# Fitting a helical minibinder to a plasmid stabilization protein

A surface that mixes positive charges with aromatic rings poses an awkward chemical problem. Its lysines and arginines are comfortable in water, while the nonpolar groups between them gain from being covered. A binder has to bury the oily parts without stranding a charge. The target here, a bacterial plasmid stabilization protein, presents such a site across helices, strands and loops.

Target sequence: MKITSSRQFTAELKAILNFYLARSEQASIKFRNDLFAKIESIPYMPYRFRKNKSANEENIRDLVFKGYVVVFRIDDTTIKILSIYRYNLPSLLEDEF

The starting design is a helical minibinder of 90 residues: SRELNEAGNAQEAYFILHPDDKDLDNAMDTLDDVKQGEYEADAMKEAYDAFQKLLASVQEKIANGEATPVAFNAVKALKRAIKALKEMLQ

A model of the two together, with the target as the first chain:
């Protein structure tokens, strides 16, 4: 399965990494590398992840990582990463182009 | 939920103070367990204990002369997170 990312996820991740980078380049690099290692594991049994309650769709799942939620969609041949947010922010798909 | 919101706020405030702290890394793992376990009592207790350890560390640094606005903000955020976690354990 291929992994693709939305523009929303890319923008949200950039903001998170800038927050870490402002304090520690090492923390920023570690967060990014560890996160992407987790994301790369999604294609292995992707339904093992908990269903996203807001979307309430069987093919939309949550990866929980270090206080963040990564929302992704399982399609026949692809995993699409939709958003990343801290637990207290809604998952937003508003800029999906 | 309110307890995860407060814990996330505490994580950010503590990170500003101690960006490479392993105790913070461990505390965030306990929050992941709380989220995945849907507030299971053992996971909540582990998160409570982990955040108490972070609070004690910041309070010790304040007592030892690191009494900065950043440190005081971390104390406030940690106390709110701990209170929220404690209320869920009752």
């Amino acid at each position: 399965m291929k992994i693709t990312s939305s523009r929303q996820f890319t923008a949200e991740l950039k903001a998170i990494l800038n927050f870490y980078l402002a304090r520690s380049e090492q923390a920023s690099i570690k967060f990014r590398n560890d996160l992407f290692a987790k994301i790369e594991s999604i294609p292995y049994m992707p339904y093992r992840f908990r269903k996203n309650k807001s979307a309430n769709e069987e093919n939309i799942r949550d990866l929980v990582f270090k206080g963040y939620v990564v929302v992704f969609r399982i399609d026949d041949t692809t995993i699409k990463i939709l958003s990343i947010y801290r637990y207290n922010l809604p998952s937003l798909l508003e800029d999906e182009f | 939920s309110r307890e995860l919101n407060e814990a996330g706020n505490a994580q950010e405030a503590y990170f500003i103070l101690h960006p490479d702290d392993k105790d913070l890394d461990n505390a965030m793992d306990t929050l992941d367990d709380v989220k995945q376990g849907e507030y299971e009592a053992d996971a909540m207790k582990e998160a409570y204990d982990a955040f108490q350890k972070l609070l004690a560390s910041v309070q010790e640094k304040i007592a030892n002369g690191e009494a900065t606005p950043v440190a005081f903000n971390a104390v406030k955020a940690l106390k709110r997170a701990i209170k929220a976690l404690k209320e869920m354990l009752q």

Nothing here is measured: all structures and outcomes come from computational prediction.

At the outset, the binder's first helix lays F15 against target F19, Y20, R23 and A27, and pairs E12 with target R86. Its second helix brings D25, M28, D29 and D32 around target K66. Each candidate makes one substitution in the template, meaning the best design so far, and is compared with it. Only substitutions that rank higher are carried forward.

## The first helix and the adjoining loop

What does P19->E do in the loop after the binder's first helix?

Prediction: The calculation strongly disfavors it. Proline rests against target R23 and S24, whereas the glutamate candidate cannot be placed reliably on the target. An acid near arginine looks attractive, but proline also restricts the backbone, and that stiffness may matter more.

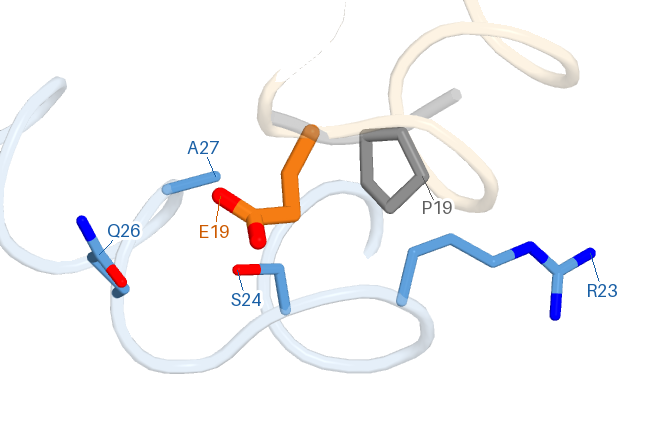
P19->E overlaid on the template's pose near target R23, S24, Q26 and A27, with the old side chain gray, the new one orange and target residues blue. Only one of the repeated predictions is pictured each time, with dashes for its possible hydrogen bonds; the text goes by what most predictions agree on, which may be fewer bonds.

How does A13->P fare within the first helix?

Prediction: It ranks far lower. Binder A13 has no consistent contact with the target, yet with proline there the complex becomes uncertain. Proline lacks the amide hydrogen that helical hydrogen bonding needs, so it probably distorts the helix carrying binder E12 and F15.

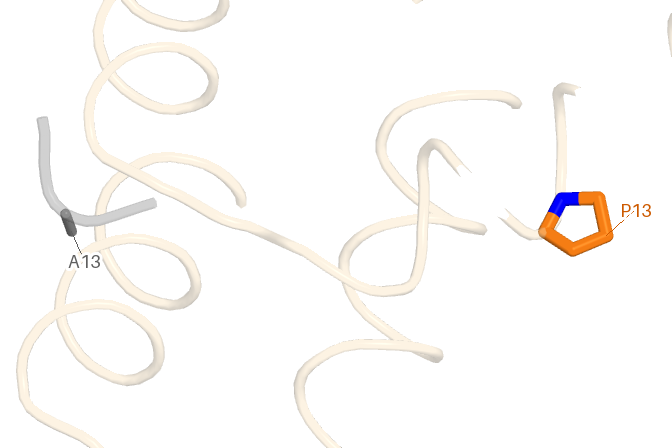
A13->P, with no target residue near enough to show.

What follows when the loop's acid is lengthened by D20->E?

Prediction: The substitution is predicted to diminish binding sharply. Aspartate hydrogen-bonds to target S24, and no dependable binding mode emerges with glutamate. Since the charge is unchanged, the likely issue is reach, or aspartate's greater aptitude for supporting turns.

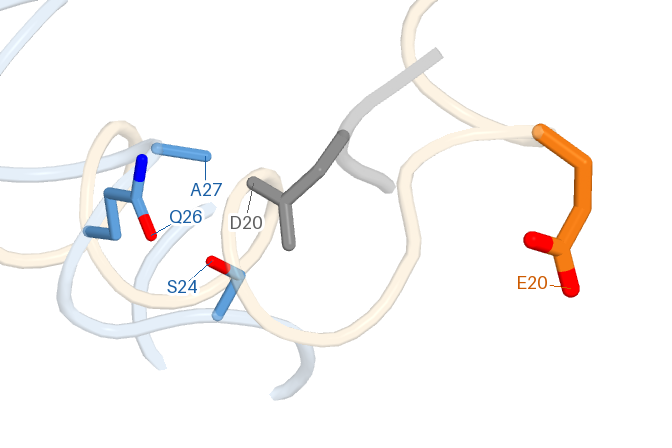
D20->E overlaid on the template's pose beside target S24, Q26 and A27.

## The second helix and the N-terminal end

What is the effect of G37->A, at the end of the binder's second helix?

Prediction: It is computed to be highly unfavorable. Glycine only grazes target R50, and the alanine candidate has no well-defined placement. So slight a contact explains little, though glycines at helix ends often adopt backbone angles that are costly for alanine.

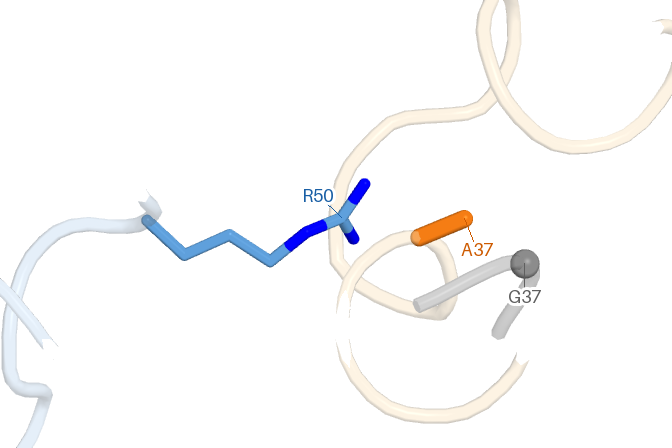
G37->A next to target R50.

How does the second helix respond to M28->D?

Prediction: This candidate ranks far below the template. Methionine lies against target K66, while aspartate leaves the binder's position unresolved. Lysine carries its charge at the tip of a hydrocarbon chain, and nonpolar contact with that chain may be what this position supplies. Another acid could also repel binder D25, D29 and D32.

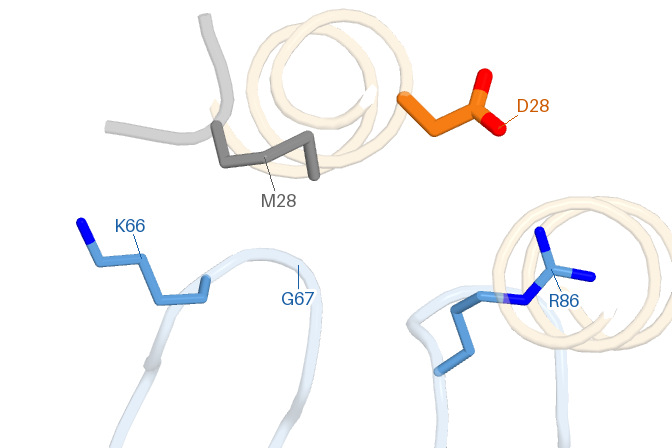
M28->D overlaid on the template's pose near target K66, G67 and R86.

What about L4->Y, near the binder's N terminus?

Prediction: It is disfavored by the calculation. Leucine makes no steady contact with the target, and the tyrosine candidate yields no trustworthy complex. The contacts leave this result unexplained.

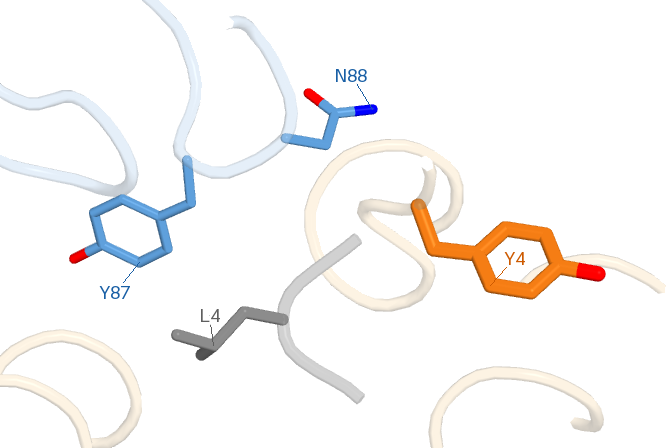
L4->Y overlaid on the template's pose, with target Y87 and N88.

What happens with M28->F in the second helix?

Prediction: It is predicted to boost binding greatly, and the candidate becomes the template. Like methionine, phenylalanine sits against target K66. A rigid, nonpolar ring may cover the lysine better than a flexible chain does, a reading that also fits the poor result with aspartate.

The binder shifts as well. Its E12 gains packing and a hydrogen bond with target Y20, while its Q11 loses a hydrogen bond to that tyrosine. E12 stops packing against target R86 but keeps the salt bridge, and binder F15 exchanges contact with target F19 for target K30. The benefit may therefore be spread across the interface.

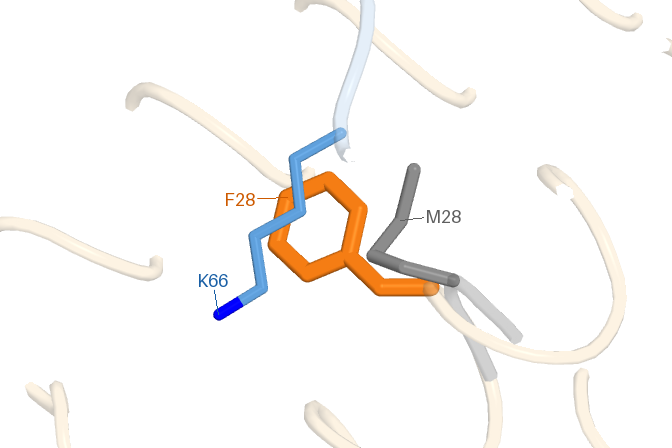
M28->F beside target K66, with the previous binder overlaid on the new pose.

## The rim of the interface and the scaffold behind it

How does A71->L play out in the binder's fourth helix?

Prediction: It is predicted to be very damaging. Alanine has no regular partner on the target, and the leucine candidate cannot be positioned with confidence. The cause is presumably indirect, perhaps extra bulk disturbing how the binder's helices fit together.

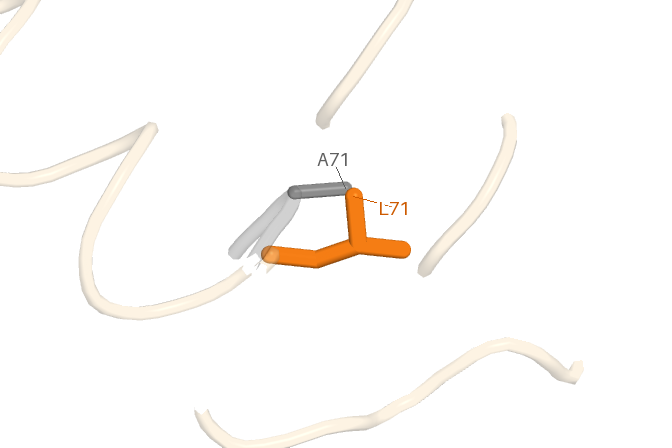
A71->L, with no target residue within drawing range.

What comes of N5->L, early in the first helix?

Prediction: The candidate ranks much lower. Both asparagine and leucine lie against target N88, so the contacts alone do not account for the drop. A polar amide may simply be a better neighbor for the target's asparagine than a hydrocarbon of similar size.

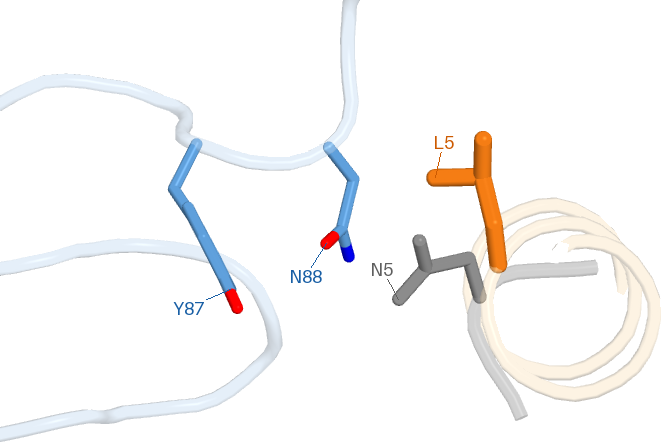
N5->L alongside target Y87 and N88.

What does D25->S do in the second helix?

Prediction: The calculation finds it strongly unfavorable. In the shifted template, binder D25 forms a salt bridge with target K30 but also sits near the like charge of target D34. With serine, no reliable arrangement is found. Removing the charge gives up attraction and repulsion together, and the attraction seems to count for more.

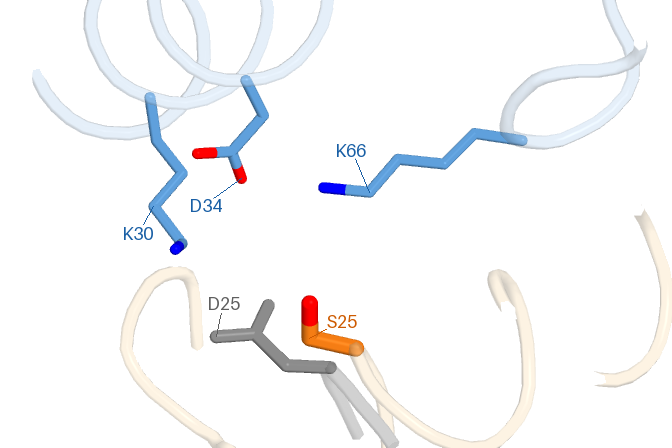
D25->S overlaid on the template's pose among target K30, D34 and K66.

And D29->A, one turn farther along?

Prediction: It is heavily disfavored. Binder D29, originally paired with target K66, now only brushes target K38, yet alanine leaves the binding mode in doubt. That faint contact is a poor explanation, although the acid may offer longer-range attraction to this lysine-rich surface.

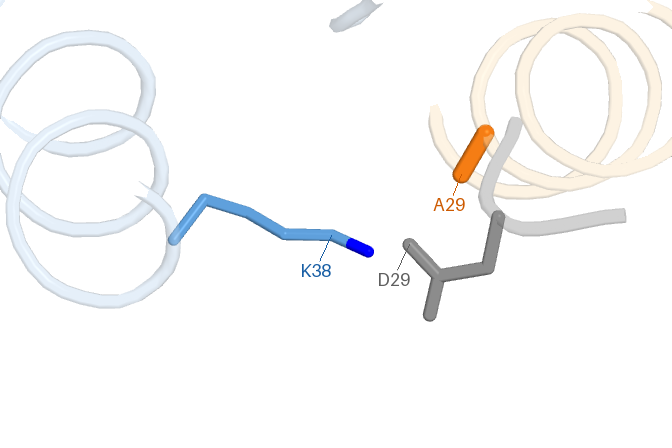
D29->A near target K38.

## The helix faces around target Y20 and K66

How does F15->M fare in the binder's first helix?

Prediction: Binding is predicted to diminish greatly. The phenylalanine nestles among target Y20, A27, K30 and F31, while the methionine candidate has no convincing placement. Methionine is also hydrophobic, which suggests that this aromatic-lined patch needs the broad, flat shape of the ring too.

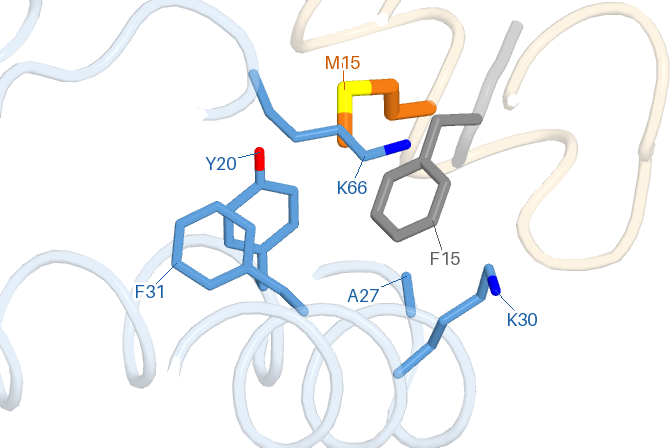
F15->M among target Y20, A27, K30, F31 and K66.

What is the effect of G8->N, in the same helix?

Prediction: It is favored by the calculation and joins F28 in the template. Glycine makes only glancing contact with target N88, whereas asparagine lightly touches target K66, G67, R86 and Y87. None of these is a firm interaction, so the reason is uncertain. The side chain may fill a polar gap, or steady the helix by replacing a flexible glycine.

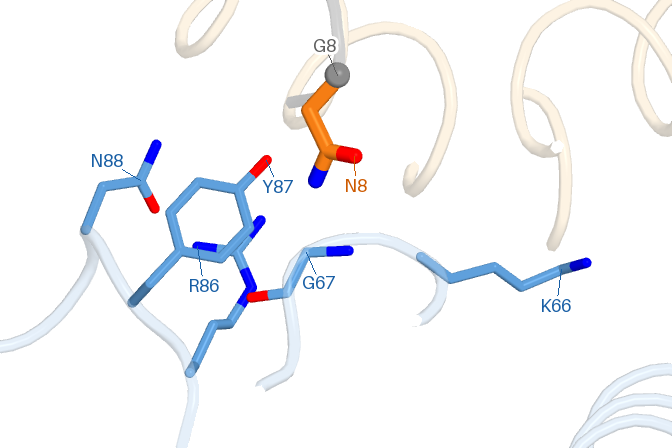
G8->N with target K66, G67, R86, Y87 and N88.

What follows from D32->G in the second helix?

Prediction: It ranks far lower than the template. Aspartate fits against target V64 and F65 and hydrogen-bonds to the backbone of target K66. Glycine has no side chain to do this work, and the complex becomes ill-defined. It may loosen the helix as well.

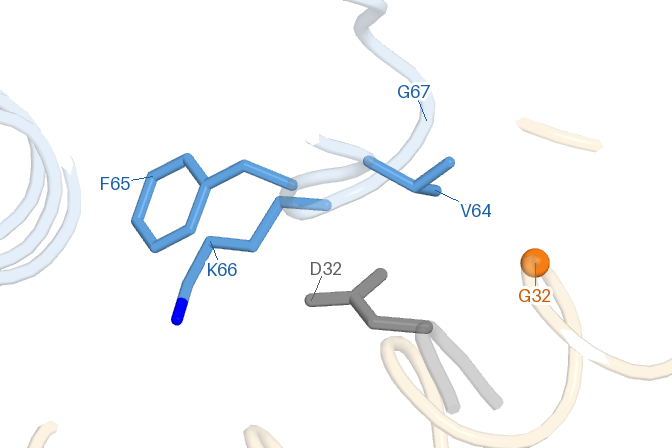
D32->G overlaid on the template's pose by target V64, F65, K66 and G67.

How does a change of ring, F15->H, affect the first helix?

Prediction: It is predicted to be severely damaging. In this template, binder F15 touches target K66 as well as Y20, A27, K30 and F31. With histidine, the binder finds no clear seat. Histidine is aromatic but smaller and more polar, so together with methionine it suggests a need for both ring shape and nonpolar surface.

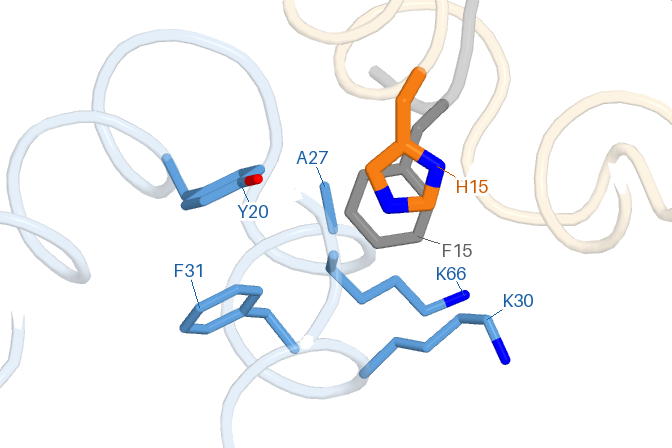
F15->H surrounded by target Y20, A27, K30, F31 and K66.

What does D32->E do in the second helix?

Prediction: It is computed to be very unfavorable. Aspartate reaches the backbone of target K66 while lying against V64 and F65, but glutamate gives no credible complex. Charge alone appears insufficient. A backbone partner has little freedom to move, so an added methylene could spoil the hydrogen bond's geometry.

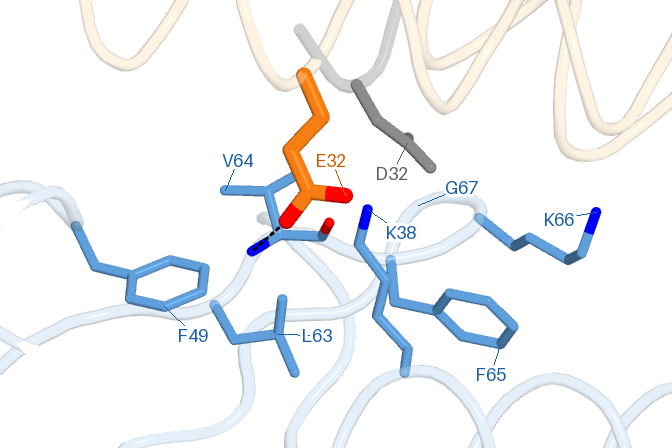
D32->E with nearby target residues including F49, V64, F65 and K66.

What happens with E12->P in the first helix?

Prediction: The calculation disfavors it by a wide margin. Glutamate leans on target Y20, hydrogen-bonds to it and forms a salt bridge with target R86. The proline candidate's placement is uncertain. Proline can supply neither polar interaction and may also kink the helix, and this candidate cannot separate those costs.

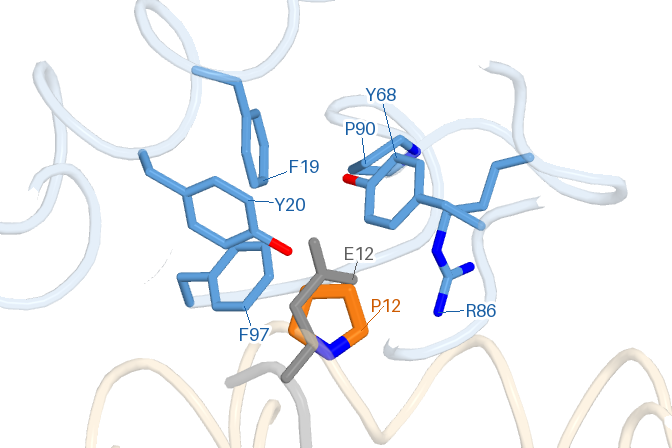
E12->P near target residues including F19, Y20, Y68 and R86.

How does D32->M fare in the second helix?

Prediction: It is predicted to diminish binding steeply. Methionine might seem suited to target V64 and F65, but it lacks the carboxylate that bonds to the backbone of target K66, and no secure binding mode appears. With glycine and glutamate also disfavored, the position seems to require a short hydrogen-bond acceptor.

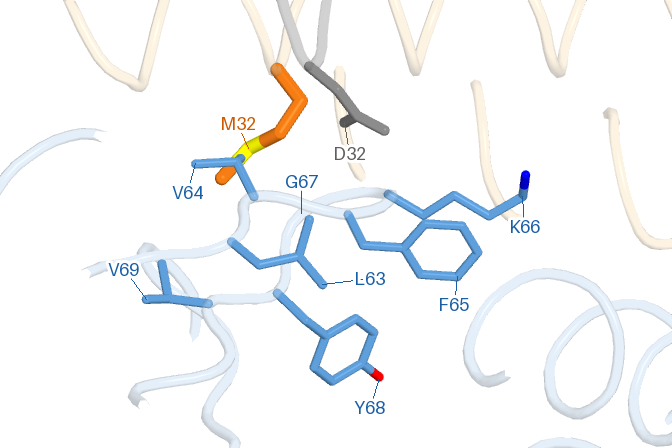
D32->M overlaid on the template's pose along target L63 through V69.

## What this target wants from a binder

The best design carries M28->F + G8->N. It ranks far higher than the starting design, and its interface is predicted with confidence.

Final sequence: SRELNEANNAQEAYFILHPDDKDLDNAFDTLDDVKQGEYEADAMKEAYDAFQKLLASVQEKIANGEATPVAFNAVKALKRAIKALKEMLQ

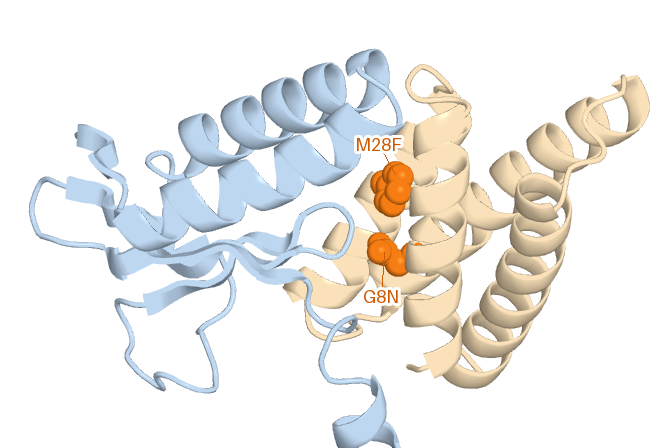
The whole final complex, with the target pale blue, the binder pale orange and the side chains changed by M28->F + G8->N as orange spheres.

The predictions favor two nonpolar aromatic rings on the binder: F15 in the patch formed by target Y20, A27, K30, F31 and K66, and F28 against target K66. Around them they favor well-placed acids, with binder E12 engaging target Y20 and R86, D25 pairing with target K30, and the short D32 meeting the target backbone at K66.

Toward the edges, the calculation prefers asparagine to leucine at binder position 5 and to glycine at position 8. It also favors keeping the binder's loop residues P19 and D20, which now meet target Q26. Other modelled contacts remain untested by substitution, including binder N9 with target R86, K35 and Q36 around target V64, and E38 with target K53.

The predictions argue against prolines at binder positions 12 and 13, aspartate at 28, methionine or histidine at 15, and lengthening the aspartates at 20 or 32. They also favor leaving binder L4, D29, G37 and A71 as they are, since even a residue that scarcely meets the target can be costly to change.